# Antibody recognition of a Roseobacteraceae globin

Target globin: MHLSDEEIELVRKGFDMARSEDLFTESARFYENLFKRAPRLRHLFRDDLEGQGMRFMTTLRTVVVTMNDPDALHRELRPLGHLHSSIGIHPEDFEPMGEALMDTFRDTLGDDFTPEMEASWRKAYGMIAEKMMELGQIR

Starting antibody Fv: VH: QVQLVQSGAEVKKPGASVKVSCKASGYNFTTRAINWVRQAPGQGLEWIGWIKMNNGEPKYNEKFKGRVTMTRDTSISTAYMELSRLRSDDTAVYYCATRRLGTEYAFAYWGQGTLVTVSS VL: DIQMTQSPSSLSASVGDRVTITCKASQNIYNNLAWFQQKPGKAPKALIYSADKLESGVPSRFSGSGSGTDFTLTISSLQPEDFATYYCQQSYRSPTTFGQGTKLEIK

Folding the sequences together gives this model.
Amino acid sequence: MHLSDEEIELVRKGFDMARSEDLFTESARFYENLFKRAPRLRHLFRDDLEGQGMRFMTTLRTVVVTMNDPDALHRELRPLGHLHSSIGIHPEDFEPMGEALMDTFRDTLGDDFTPEMEASWRKAYGMIAEKMMELGQIR
Amino acid sequence: QVQLVQSGAEVKKPGASVKVSCKASGYNFTTRAINWVRQAPGQGLEWIGWIKMNNGEPKYNEKFKGRVTMTRDTSISTAYMELSRLRSDDTAVYYCATRRLGTEYAFAYWGQGTLVTVSS
Amino acid sequence: DIQMTQSPSSLSASVGDRVTITCKASQNIYNNLAWFQQKPGKAPKALIYSADKLESGVPSRFSGSGSGTDFTLTISSLQPEDFATYYCQQSYRSPTTFGQGTKLEIK
């Protein structure tokens, strides 16, 4: 896990600019984009899609704030890793999830989602995904 | 550092319009939406809407639909809220507010408030 | 719209007391709840966000708890500067809505 201060600043700036007033709308956008890329994942979230979306979006925002604090990061990602493991997410599912996250930023930010910001977010996502798989024992 | 400074108090008659300004400083104005909230005397808080500073896109509480217009001027870092066809129950203090990274949706920074009095 | 109902509407307490204020949402808002303090003639001040996270610069005697529909703000040892009106706010669905307020007065 190593983002430079500049990469962290770009991640935080992009997230801050992308926030809408309404968390329900943000999580719905992410899952819409995810299910376009990986329709089979829809059935894994069927029982509690809204609640799972809320936990993901809330955790993502908290991670963005605490990126430089490994203990806080670990604490925030553990429940999410367990959740994804419990519903049957496999390691290969993290790729379409990462792409759906980029789609969602692109949809909300348009031209403000610069190549530099996207690269920084892809690096941050890789770190988050790796830690989630570790904590949820996703193999 | 972050500061939101609003225009002064207004006294209006029913049927008139009022336009309140909110000048921001201490942050990149285009990165955060400005929210408008009002508080009638002795009453609680009521969200009116927000406006995105980067593109000017507003979202209004349906209660005010058709009577509220939010705009901004990025060249002077100023947001505006205009409320038309005023009624006596529009008498309130009107606040602008914005968030900071890490407070989720909580309003971390508030303007000082603008009292709008609507009387006949 | 999601209605937020606070209890009690007002209460009297003494310096040093432990105070609890509750907030109930009309539907599940998960942890998307903030608490604000407001003194007469002043803008509200954020205390708690995400139901249980303390805002920067807020004394540790303030804490929040709850999820779903039932939330609590606690002041563990009341201080003279804590006499104010307190509001909860949900930010899960538009329009964001506030509770009606709880006035905390000196006994």

The site spanned several globin helices and an acidic loop carrying E21 and D22. The heavy chain met target D16, E21 and R61, while the light chain covered F24, E50 and M54. Nothing was measured experimentally; all structures and binding effects were computational predictions.

Antibody residues are labelled heavy or light, and numbering runs sequentially along each chain. Every round began from the parent sequence, the best design up to that point.

## Round 1: heavy Y105T/light K53D

Heavy Y105 grazed target R19, and light K53 formed a salt bridge with target E76. The variant's predicted binding was worse than the parent's. No reliable pose emerged, although charge reversal near E76 may have contributed.

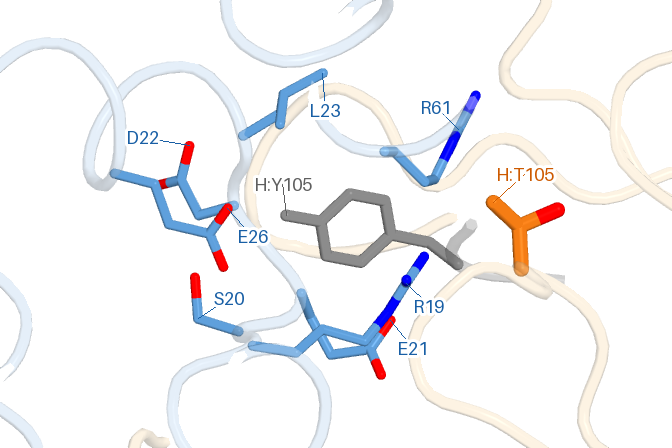
Heavy Y105T near target R19 and E21, with the old side chain gray, the new one orange and target residues blue. Here and below, any dashes link polar atoms that lie close in one sampled model; some don't hold up in repeat predictions, and the text doesn't count them.

## Round 2: heavy K52Y/R99A/E104K, light S94H

Heavy K52 and R99 brushed target R19, heavy E104 paired with target R61, and light S94 rested on target D22. After these substitutions, the antibody showed a large loss in predicted affinity. The complex could not be modelled confidently, leaving the cause unresolved.

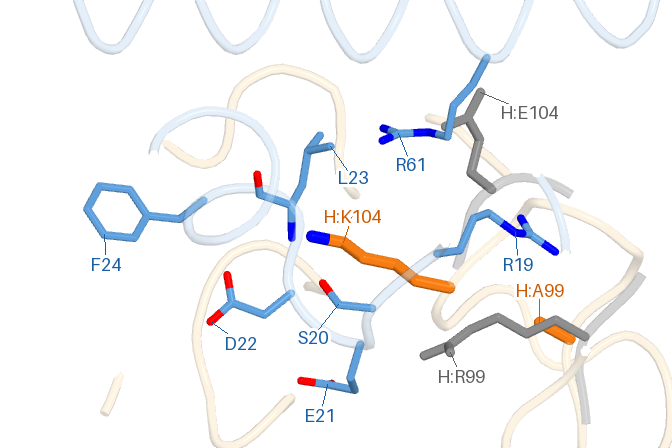
Heavy E104K/R99A, superimposed on the parent pose, near target R19, E21 and R61.

## Round 3: heavy L101E/G102E

In CDR-H3, heavy L101 lay against target D16, and heavy G102 skimmed target V65. The change was computed as probably affinity-reducing. Heavy E102 gained a backbone hydrogen bond to target R19, but heavy E101 sat near the like-charged D16, and heavy E104 lost target R61. Repulsion plausibly offset the gains.

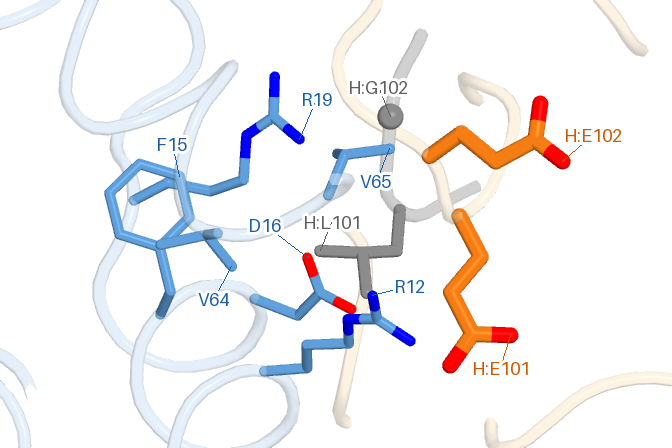
Heavy L101E/G102E beside target D16, R19 and V65.

## Round 4: light R93K

Light R93, in CDR-L3, contacted target F24 and formed a salt bridge with E50. Against the parent sequence, the lysine variant was predicted to be weaker. The charge was conserved, so side-chain geometry may have mattered, but no dependable pose showed how.

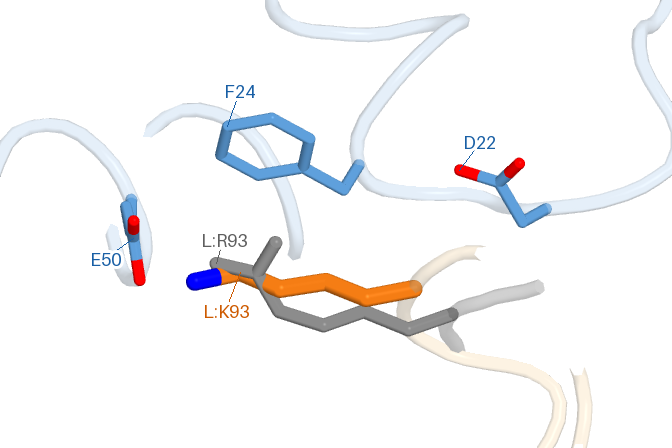
Light R93K with target D22, F24 and E50.

## Round 5: light Y92F

Light Y92 nestled against target F24, E50 and M54, hydrogen-bonding to E50 and the F24 backbone. With phenylalanine, the antibody was expected to bind worse. Its placement was uncertain, though the hydroxyl's bond to E50 may have mattered in this parent.

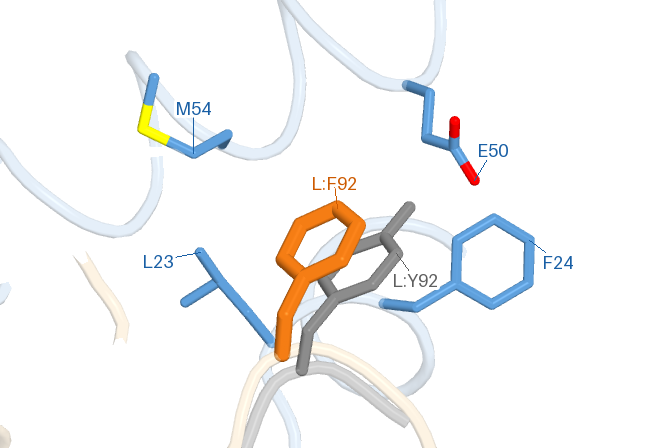
Light Y92F among target L23, F24, E50 and M54.

## Round 6: heavy N54Y/G102E/E104G, light R93K

Heavy N54 and G102 scarcely reached target D112 and V65, respectively, while heavy E104 and light R93 held salt bridges to target R61 and E50. Predicted binding was judged far better, and this variant became the parent sequence.

Heavy Y54, in CDR-H2, settled against target M17, L109 and D112 and hydrogen-bonded to the T108 backbone. Heavy E102 leaned on V65, heavy G104 made a backbone hydrogen bond to target R19, and light K93 kept the E50 bridge. Heavy K59 gained a salt bridge to target E21, while light K53 lost its own to E76.

The added aromatic surface and a more pliable CDR-H3 may both have helped, but no substitution could be credited individually. Light R93K had fared worse alone, so it was either outweighed or better suited to this setting.

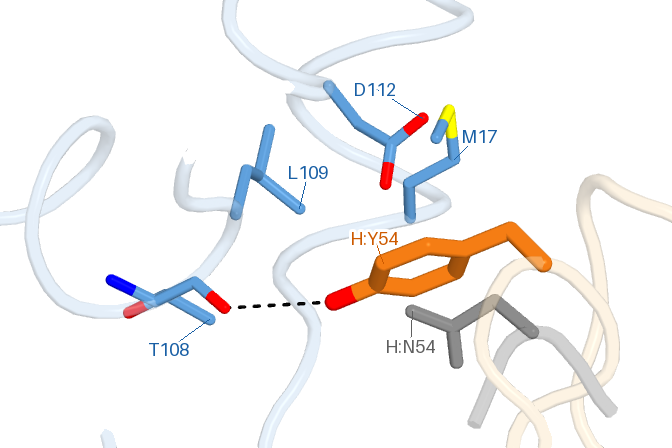
Heavy N54Y with target M17, T108, L109 and D112.

## Round 7: heavy L101Q

Heavy L101 now sat among target R12, F15, D16, R61 and V65. After the glutamine substitution, computed affinity fell sharply. No trustworthy pose resulted, but a polar amide presumably suited this partly nonpolar pocket poorly.

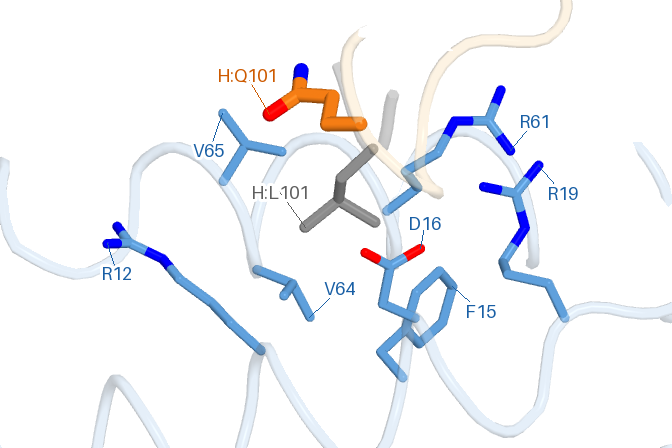
Heavy L101Q, overlaid on the parent pose, amid target F15, D16, R61 and V65.

## Round 8: heavy Y105N

Heavy Y105 lay along target R19, E21, D22 and L23 and hydrogen-bonded to E26. Asparagine was modelled as a strongly affinity-reducing change. The geometry remained uncertain, but the short amide probably could not replace the ring's surface or reach.

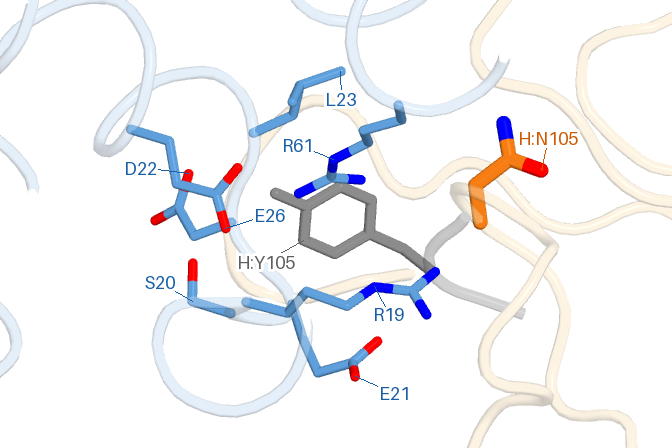
Heavy Y105N near target R19, L23 and E26.

## Round 9: heavy Y105E

Glutamate next replaced the same tyrosine along the target's acidic loop. Relative to the parent, predicted binding was far weaker, again without a reliable pose. Losing the ring could explain both results, with repulsion from target E21, D22 and E26 a possible further cost here.

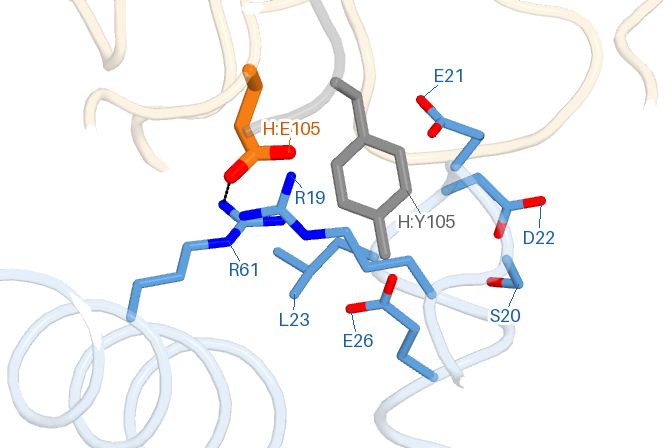
Heavy Y105E near target E21, D22 and E26.

## Round 10: heavy T31Y/light N32F

Heavy T31 rested on target D16 and M17, while light N32 grazed target L23 and M54. This variant was expected to bind much worse. Either new ring might have crowded the interface, but no convincing pose distinguished their effects.

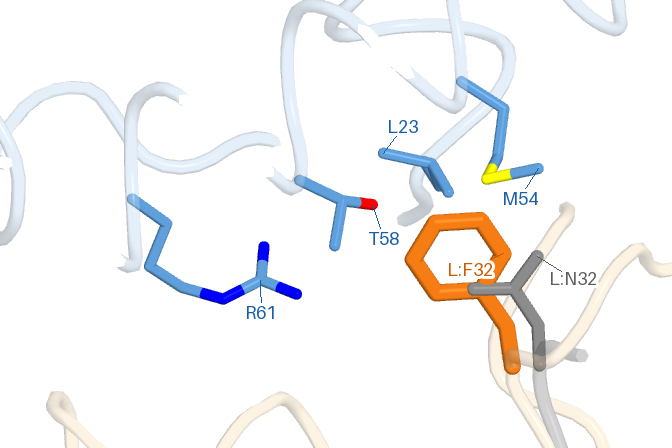
Light N32F, placed on the parent pose, beside target L23, M54, T58 and R61.

## Round 11: heavy G104D, light N32I/Y92L/K93S

Heavy G104 bonded to target R19, light N32 brushed target L23 and M54, and light Y92 and K93 both engaged target F24 and E50. Computed binding was judged far worse.

Heavy D104 kept the backbone bond, and light I32 pressed against L23 and M54. However, light L92 lost F24, and neither it nor light S93 held E50. Those losses offered a plausible explanation, though none was isolated.

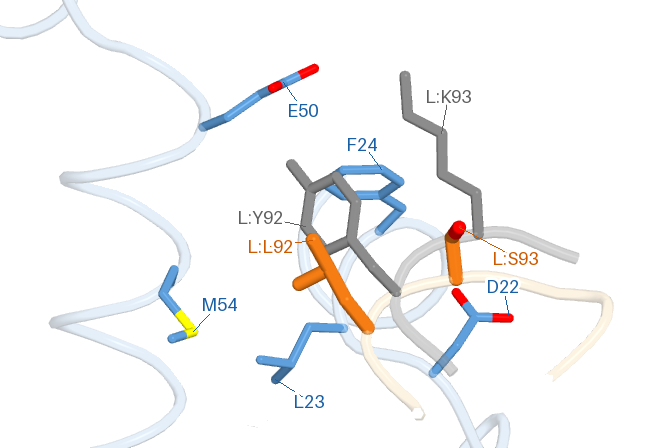
Light Y92L/K93S with target L23, F24, E50 and M54.

## Round 12: heavy L101H/light S91T

Heavy L101 occupied the pocket by target F15 and V65, and light S91 shared a backbone hydrogen bond with target L23. The substitutions brought a large loss in modelled affinity. Heavy H101 retained only D16 from that pocket while adding V64, and light T91 hardly reached L23. As with glutamine, poorer nonpolar packing was a likely contributor.

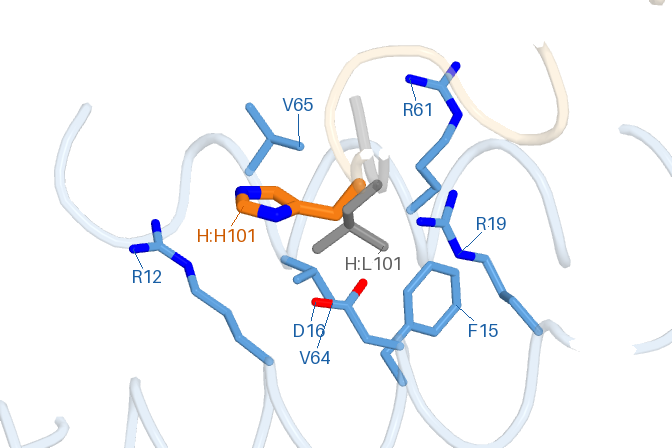
Heavy L101H among target F15, D16, V64 and V65.

## Round 13: heavy R32K/A108S

Heavy R32, in CDR-H1, formed a salt bridge with target D16, whereas heavy A108 had no persistent target contact. The pair was predicted to enhance affinity and was carried forward. Heavy K32 kept the bridge, heavy S108 still lacked steady contact, and heavy L101 gained a backbone hydrogen bond to target R61. Either substitution may have subtly repositioned CDR-H3.

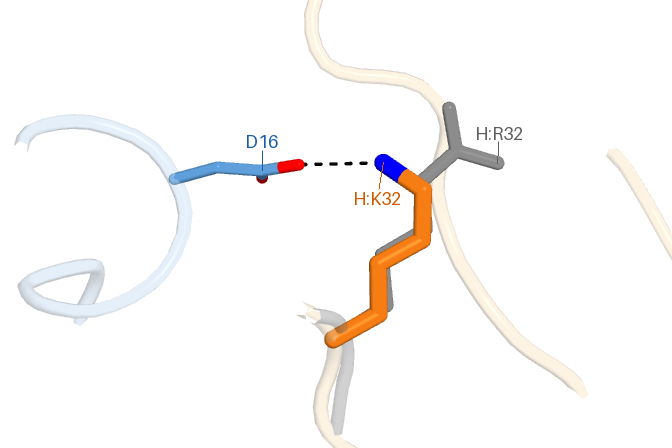
Heavy R32K beside target D16.

## Round 14: light N32H

Light N32, in CDR-L1, now rested against target L23. Compared with the parent, the histidine variant was predicted to be far weaker. It kept L23, but heavy T31 and L101 lost their packing against target D16, and the new R61 bond disappeared. The ring may have shifted the antibody's seating.

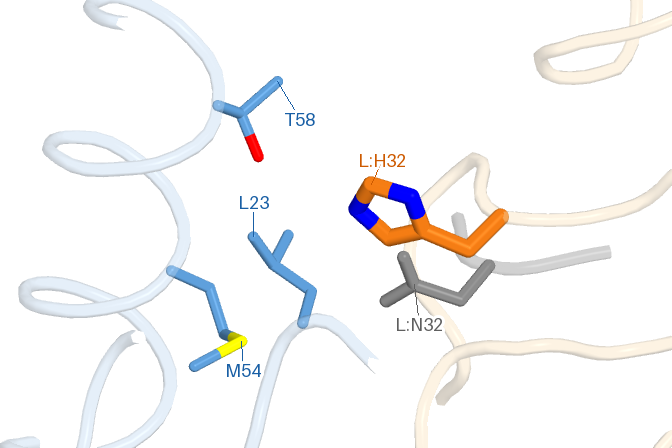
Light N32H with target L23, M54 and T58.

## Round 15: heavy F29L/light Y92F

Heavy F29 made no lasting target contact, while light Y92 engaged target L23 and F24 and hydrogen-bonded to E50. The variant was expected to bind about equally well, and the parent was retained.

Light F92 kept L23 and F24 and exchanged the E50 hydrogen bond for packing, while heavy-chain contacts were both gained and lost. The contrast with round 5 suggested that the hydroxyl's value depended on context, or that heavy F29L compensated.

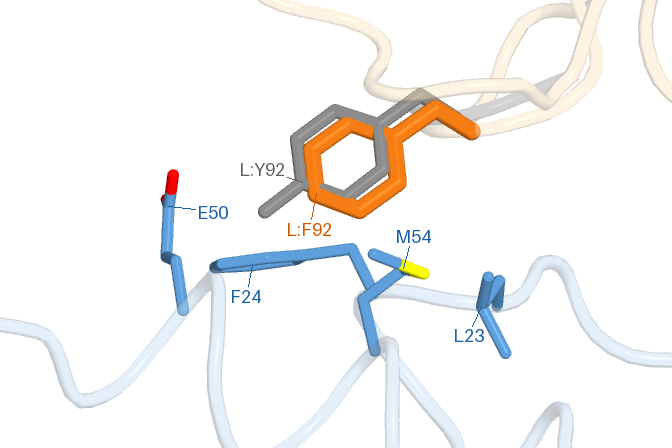
Light Y92F beside target L23, F24, E50 and M54.

## Round 16: light N32I

Isoleucine replaced light N32 beside target L23, this time alone. Its predicted binding was judged better, and it was kept.

Light I32 still contacted L23. Heavy W47 and R99 gained packing against target E21, and heavy K52 bonded to the target M17 backbone, although heavy L101 lost its packing on R61. A branched aliphatic group probably matched L23 better than an amide or ring, suggesting that the accompanying substitutions drove the loss in round 11.

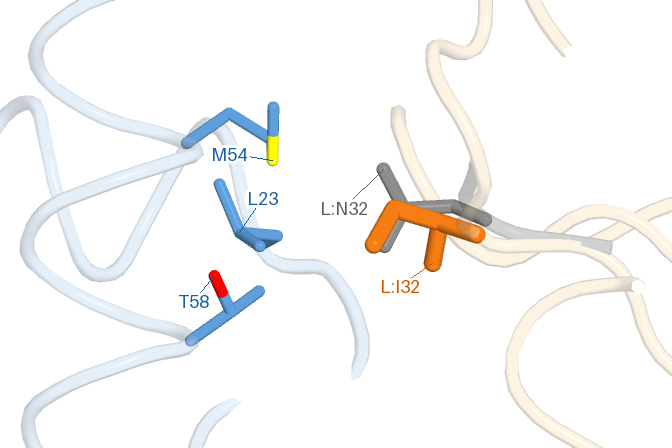
Light N32I with target L23, M54 and T58.

## Final design: heavy R32K/N54Y/G102E/E104G/A108S, light N32I/R93K

The best design overall: VH: QVQLVQSGAEVKKPGASVKVSCKASGYNFTTKAINWVRQAPGQGLEWIGWIKMYNGEPKYNEKFKGRVTMTRDTSISTAYMELSRLRSDDTAVYYCATRRLETGYAFSYWGQGTLVTVSS VL: DIQMTQSPSSLSASVGDRVTITCKASQNIYNILAWFQQKPGKAPKALIYSADKLESGVPSRFSGSGSGTDFTLTISSLQPEDFATYYCQQSYKSPTTFGQGTKLEIK

It combined rounds 6, 13 and 16 and was predicted to bind far better than the starting antibody, through a confidently modelled interface.

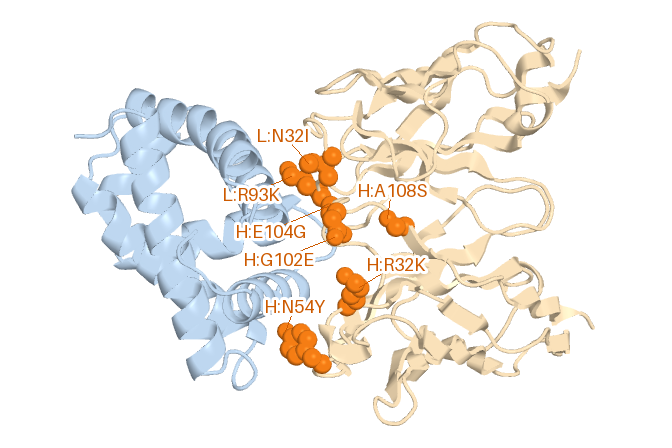
The final complex, with the target pale blue, the antibody pale orange and side chains differing from the start as orange spheres.

On the heavy chain, the predictions favored leucine at 101 against target F15 and V65, and tyrosine at 105 along the acidic loop, reaching E26. Heavy Y54 over target M17 and L109, E102 beside V65, G104 beside R19 and K32 opposite D16 were favored too, though only within combinations.

On the light chain, they favored an aliphatic residue at 32 against target L23, an aromatic ring at 92 against F24, and probably a positive charge at 93 facing E50. They argued against polar replacements at heavy 101, removing the ring at heavy 105, adding a ring at light 32, and giving up the light chain's hold on target F24 and E50.